# Tuning a minibinder against a thioesterase family protein

The target was a thioesterase family protein: MAFYSQVADDRFESTENTRGPWDAGSQHAGPPAALLGRAVEHLAEKLGRGDMRIARLTFDIARPVPIAPLTVTSAVRREGRSVVVIEAAIEPHMRCSALLIRTLDDAAPAIAEPPPSFEEAVAKPFFAIRDSVGYHTSMEVRFLHGGFTERGPATCWMRPRIPLVEGEQFSPLGRVLVAADSGNGVSNVLDIREHVFVNPDLTVHLFRYPIGDWVCLQANTSIASDGIGLADTALYDGRGRIGRGVQSLFVNPRQPQ

The starting minibinder was: MNEEELREELKKIMRKYKEEFEKEVEADDLGEMMFPQMMFFAIEEIFEAFIEQGGELDKKALDKILKKHYERALKEFKRFLERAKKR

Here is the predicted structure of the unmutated complex.
Amino acid sequence: MAFYSQVADDRFESTENTRGPWDAGSQHAGPPAALLGRAVEHLAEKLGRGDMRIARLTFDIARPVPIAPLTVTSAVRREGRSVVVIEAAIEPHMRCSALLIRTLDDAAPAIAEPPPSFEEAVAKPFFAIRDSVGYHTSMEVRFLHGGFTERGPATCWMRPRIPLVEGEQFSPLGRVLVAADSGNGVSNVLDIREHVFVNPDLTVHLFRYPIGDWVCLQANTSIASDGIGLADTALYDGRGRIGRGVQSLFVNPRQPQ
Amino acid sequence: MNEEELREELKKIMRKYKEEFEKEVEADDLGEMMFPQMMFFAIEEIFEAFIEQGGELDKKALDKILKKHYERALKEFKRFLERAKKR
Repeated sequence: MAFYSQVADDRFESTENTRGPWDAGSQHAGPPAALLGRAVEHLAEKLGRGDMRIARLTFDIARPVPIAPLTVTSAVRREGRSVVVIEAAIEPHMRCSALLIRTLDDAAPAIAEPPPSFEEAVAKPFFAIRDSVGYHTSMEVRFLHGGFTERGPATCWMRPRIPLVEGEQFSPLGRVLVAADSGNGVSNVLDIREHVFVNPDLTVHLFRYPIGDWVCLQANTSIASDGIGLADTALYDGRGRIGRGVQSLFVNPRQPQ
Repeated sequence: MNEEELREELKKIMRKYKEEFEKEVEADDLGEMMFPQMMFFAIEEIFEAFIEQGGELDKKALDKILKKHYERALKEFKRFLERAKKR
């Protein structure tokens, strides 16, 4: 079982495992973010630039991605010796701009924060979703702090239970991208019965790829009174800090009953 | 309707309301992104009613619940648009 089955170089069948929490016909943004990242990785390899590190991906989430056949496009936007910019898209729903940087051996000392505890993290109940299969069943999540139904900052370890694409192993980048959109959801500071909030974007910065299966999200959300918020997530693997995820939030109050 | 029939009918009606919502809010990209979440508690109410009636729910009850929540969602979003214009 997987999030996708590939049926052509640029064509994928979506599975019910991609289903998000809000609409039975729409994907959580995690799987398509990972799929776009895969397209970037593949194009870099075709260019002979597999030596480069993807250091930033900026996603524009214009519309929910349907649980449907998808066409994934990618193109080089800028190509230099040390920097490459690749764009990828699932039009008109979701677009990605990725910055790739050439690595250098022994360029600087490694400096990074240690990771939060993994051993003390525990599974917690998901909020009520009536569908028996979806993103919430396809991801393993363990909380050190917070929880799906707890408001405020959260620290959780995540890994996919299934491949991104049938017959493949998740890439290290893919393991980050499938999880990073959850920063908003795990660190919500508002009551979902009183407010509606969505993230129209996600930007992921990485200074190294994760080692191992698990990625930790240490997320915190801030809201301004005029309805704009920010979810800010430190990303770790089992060895320490690897990067950051950031999401803009649009917030509306719900009508009273 | 049994659960399978309910899920299929729900998908049809939600698609219809999504299309109607898009026309009513005319070219507002955030409205399209927010609509599924705005309708989330309609789904919760539907399945609570289904369970309460012993694993079935008729179409009139389904239509009534969805219409109620759709009208709230549309009013809620139009108030947002009105407030945004004043800025």

Every structure and binding effect described here was computed, not measured.

## Trial 1

Per the model, K11->R + I43->N + L81->K probably enhanced recognition of the target, and all three changes were kept. Binder K11, in helix 1, had sat near the target's like-charged R19. Arginine shared that drawback but formed a salt bridge with target E16, a plausible source of the gain. Binder N43 only grazed the target, and K81 made no lasting contact.

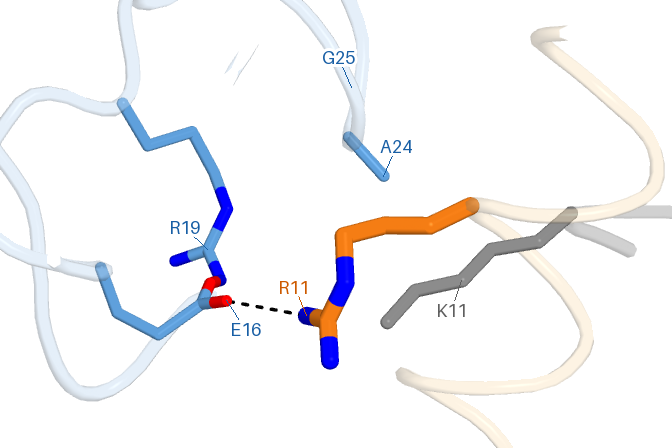
K11->R near target E16 and R19, with the old side chain gray, the new one orange and target residues blue. Only one of the repeated predictions is pictured each time, with dashes for its possible hydrogen bonds; the text counts only contacts that most of the models share.

## Trial 2

Put simply, R7->F + R11->L + M33->I + F40->Y was predicted to make the binder stick less tightly, so it was dropped. The variant could not be placed reliably on the target. Removing both arginines sacrificed salt bridges to target D131 and E16, which may have mattered, though the two helix 2 changes could also have contributed.

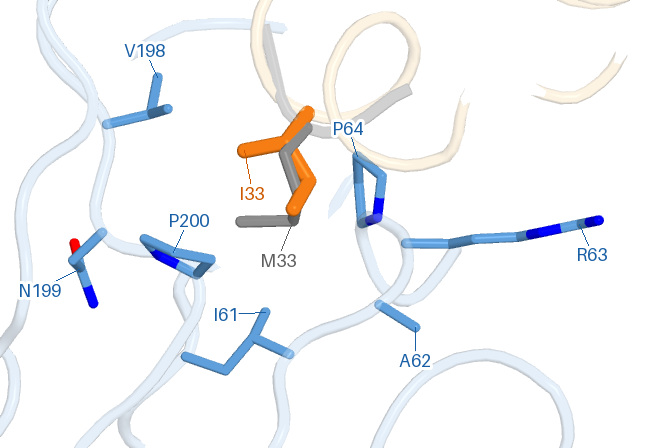
M33->I beside target I61, A62, R63 and P64.

## Trial 3

With K18->F, modelled binding was better, and this became the running best. In helix 1, lysine had hydrogen-bonded to target S26; phenylalanine instead rested against target P64. Aromatic rings pair well with proline, which likely explained why this single change helped. Binder E22 also gained a salt bridge to target R63.

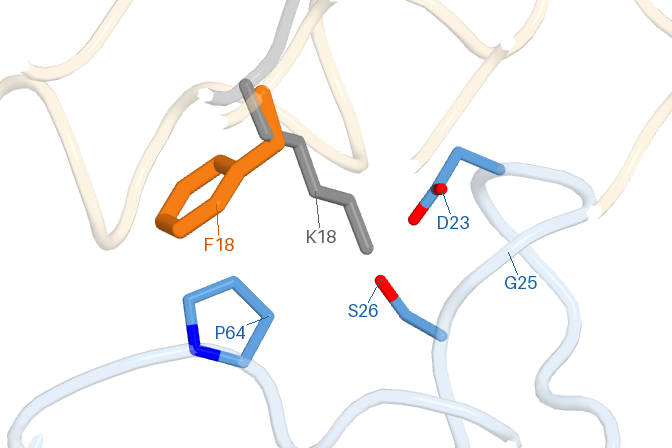
K18->F with target S26 and P64.

## Trial 4

Our model suggested that R7->K + F18->A hindered recognition, and neither change was kept. Alanine no longer reached target P64. Lysine hydrogen-bonded to target S132 but lost arginine's packing against R19, D131 and V133. Both changes thinned helix 1's contact with the target, so either could have been responsible.

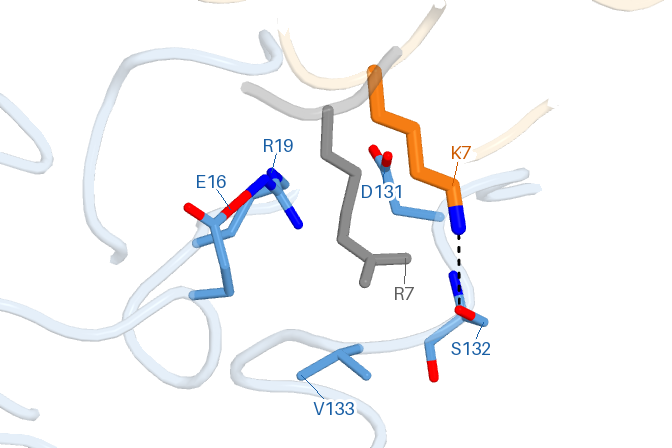
R7->K among target R19, D131, S132 and V133.

## Trial 5

The L30->F + E32->G + Q37->F variant was expected to bind on par with the running best, which stayed in place. All three changes lay in helix 2. Binder F30 met target F250 as leucine had, while G32 gave up the salt bridge to target R63. Binder F37 occupied glutamine's spot among target W22, I192, V196 and V198, trading a hydrogen bond to the F197 backbone for packing. Gains and losses may have cancelled.

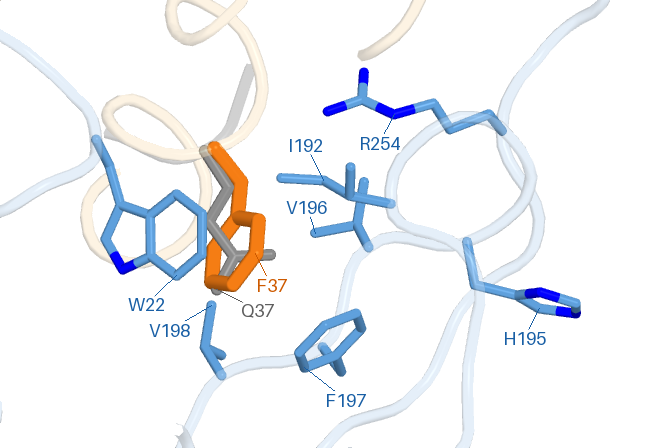
Q37->F among target W22, I192, V196, F197 and V198.

## Trial 6

Per the model, E22->N + F47->V probably impaired recognition severely, and the pair was discarded. Binder E22 had formed a salt bridge with target R63, and F47, in helix 2, had lain against target D131. Neither shorter replacement held a contact, and the two losses could not be weighed separately.

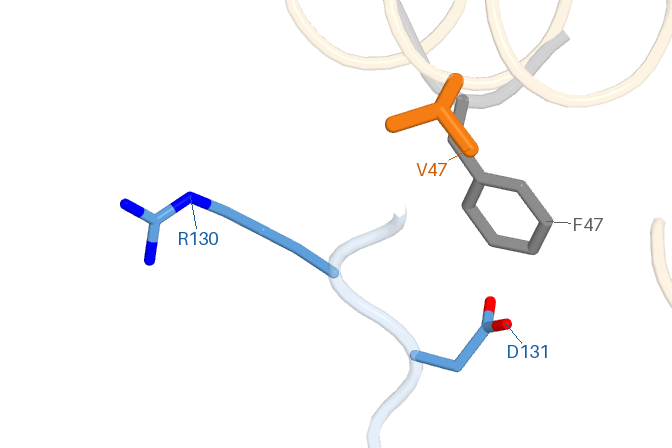
F47->V near target R130 and D131.

## Trial 7

E32->L + E76->D was predicted to make the binder stick far less tightly, and was rejected. The glutamates, in helices 2 and 3, had paired with target R63 and R254 respectively. Leucine has no charge and aspartate has less reach, so both pairings may have suffered, but no dependable bound structure emerged to check this.

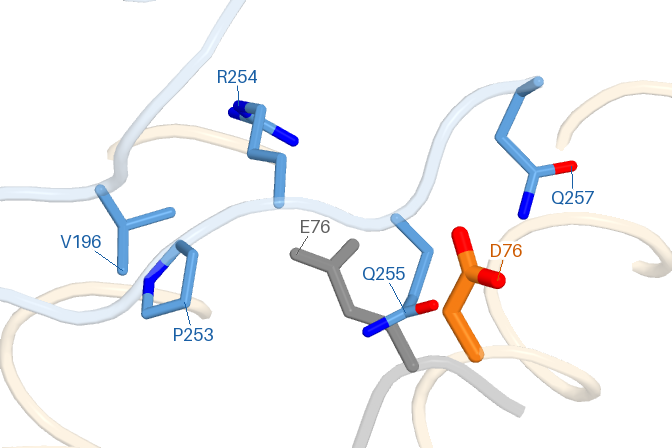
E76->D near target R254 and Q255, with the variant laid onto the earlier design's pose.

## Trial 8

With P36->L + N43->L + E76->Y, computed binding was poorer, so the running best stood. Binder L36 lost proline's contact with target W22, while L43 leaned on target D23. Binder Y76 exchanged the salt bridge to target R254 for packing, plus hydrogen bonds to N252 and the P253 backbone. The new contacts apparently did not repay what was lost.

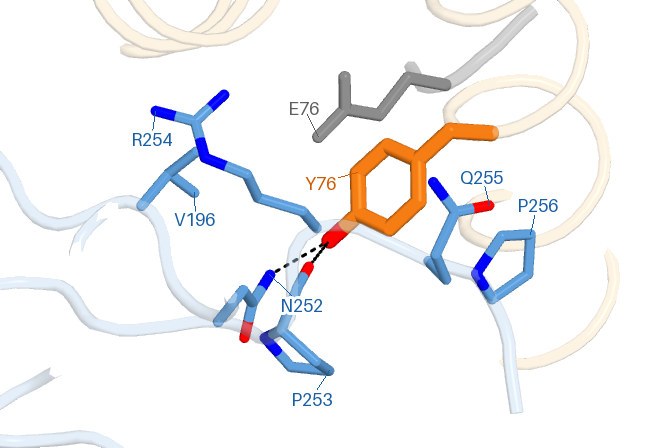
E76->Y alongside target N252, P253, R254 and Q255.

## Trial 9

Our model suggested that D29->W + Q37->M left recognition about the same, and the pair was not adopted. Binder D29 had only brushed target A62, whereas tryptophan lay against A62, P200 and F250 and hydrogen-bonded to the I61 backbone. Methionine stayed against target W22 and V196 but lost the hydrogen bonds to F197 and R254, perhaps offsetting that gain.

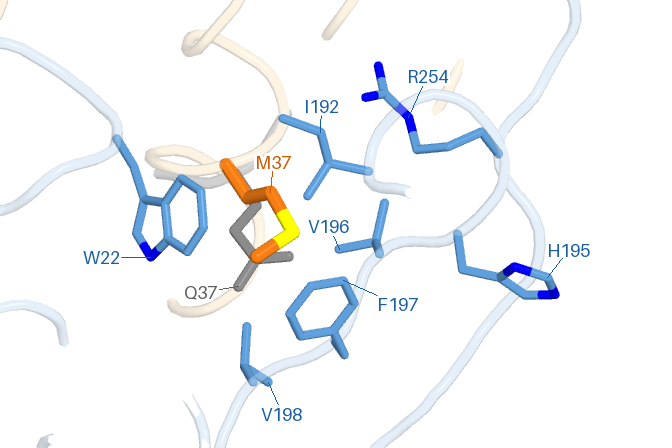
Q37->M with target W22, V196, F197 and R254.

## Trial 10

The M14->S + E32->Q variant was expected to bind more strongly than the running best, and replaced it. In helix 1, methionine had pressed on target D23, while the smaller serine just skimmed that loop. Binder Q32 swapped the salt bridge to target R63 for a hydrogen bond, suggesting that charge was dispensable here. The contacts did not clearly explain the improvement.

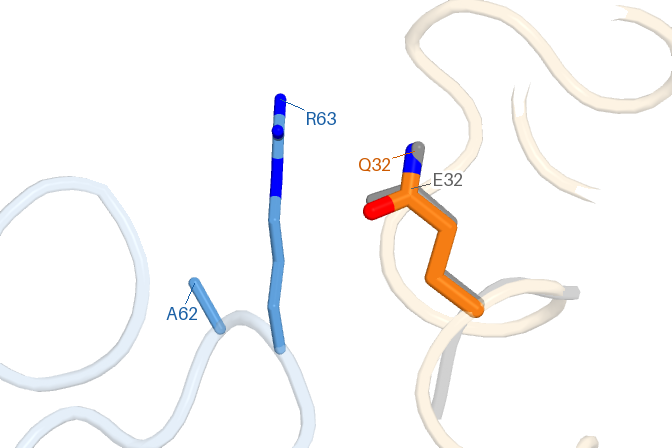
E32->Q beside target A62 and R63.

## Trial 11

Per the model, R7->Y + Q32->M + F40->M + R72->T probably left recognition much as it was, and the set was not retained. Binder Y7 lost the salt bridge to target D131 but still touched it and hydrogen-bonded to S132. The other replacements kept their target neighbours: R63 for M32, W22 and I192 for M40, and Q257 for T72. That continuity may explain the even result.

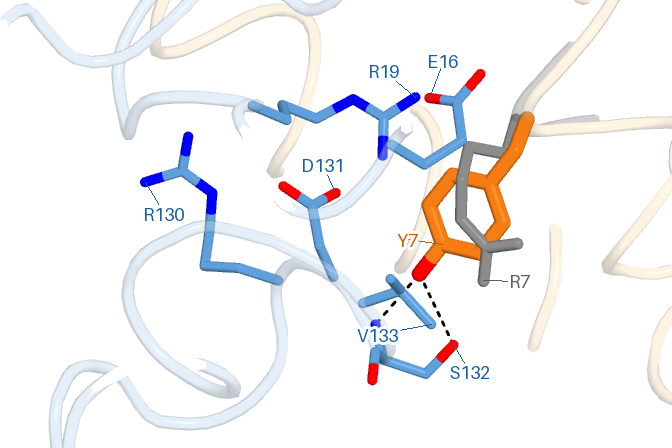
R7->Y near target R19, D131 and S132.

## Trial 12

Put simply, M33->L + F80->Y made the modelled binder stick more tightly, and both changes were carried forward. Leucine stayed against target I61, A62 and R63 but touched P200 in place of P64, possibly a snugger hydrophobic fit. In helix 3, tyrosine kept phenylalanine's contacts with target F250 and N252. Neither change could be credited alone.

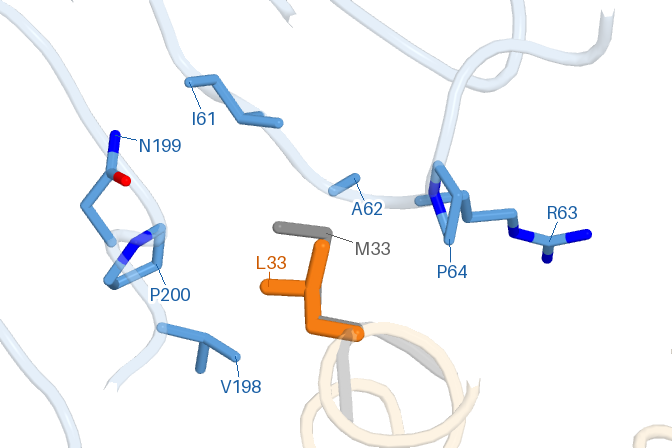
M33->L among target I61, A62, R63, P64 and P200.

## Trial 13

With R11->N + R83->T, predicted binding was much poorer, so both arginines stayed. Binder N11 hydrogen-bonded to the target's I67 backbone but forfeited the salt bridge to E16. In helix 3, T83 lost arginine's hydrogen bond to target N252 and its contact with P253. Short, neutral side chains seemed a poor substitute at one or both sites.

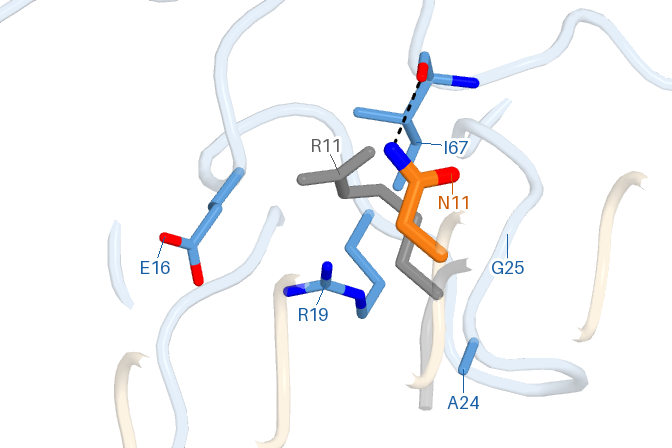
R11->N with target E16, R19 and I67.

## Trial 14

Our model suggested that E22->K + M38->L + F41->P + F47->Y enhanced recognition, and all four were kept. Binder Y47 added a hydrogen bond to target D131, as its hydroxyl allows, and L38 added packing against target R254. These gains may have outweighed P41's loss of contact with target I192 and R193. Binder K22 let go of target R63, but binder D29 took over that salt bridge.

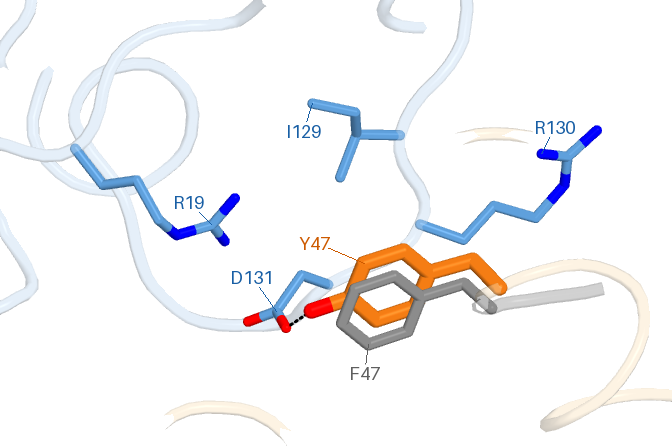
F47->Y near target I129, R130 and D131.

## What this target wants from a binder

The best design came from trial 14 and was predicted to bind far better than the start: MNEEELREELRKISRKYFEEFKKEVEADDLGQLMFPQLMFPANEEIYEAFIEQGGELDKKALDKILKKHYERALKEFKRYKERAKKR

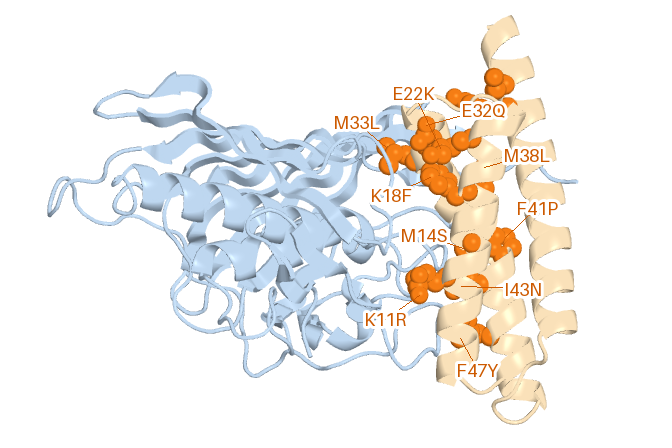
The final complex, with the target pale blue, the binder pale orange and side chains that differ from the start as orange spheres.

In binder helix 1, the predictions favored phenylalanine at 18 against target P64, the only change tested alone. They also favored arginine at 11 to reach target E16, and a large hydrogen-bonding side chain, arginine or tyrosine, at 7 beside target D131 and S132.

In helix 2, they favored leucine at 33 near target P200 and an aromatic ring at 47 against target D131. Binder P36, Q37 and F40 covered the region around target W22 and D23, with hydrophobic substitutes apparently tolerated at 37 and 40. Each running best offered target R63 an acidic partner, though its position varied. In helix 3, the preferred design paired glutamate at 76 with target R254 and set an aromatic ring at 80 against target F250.

The predictions argued against shrinking binder positions 11, 18, 47 or 83, and against replacing P36 or E76. Each of those warnings came from combined changes, so the individual costs remain uncertain.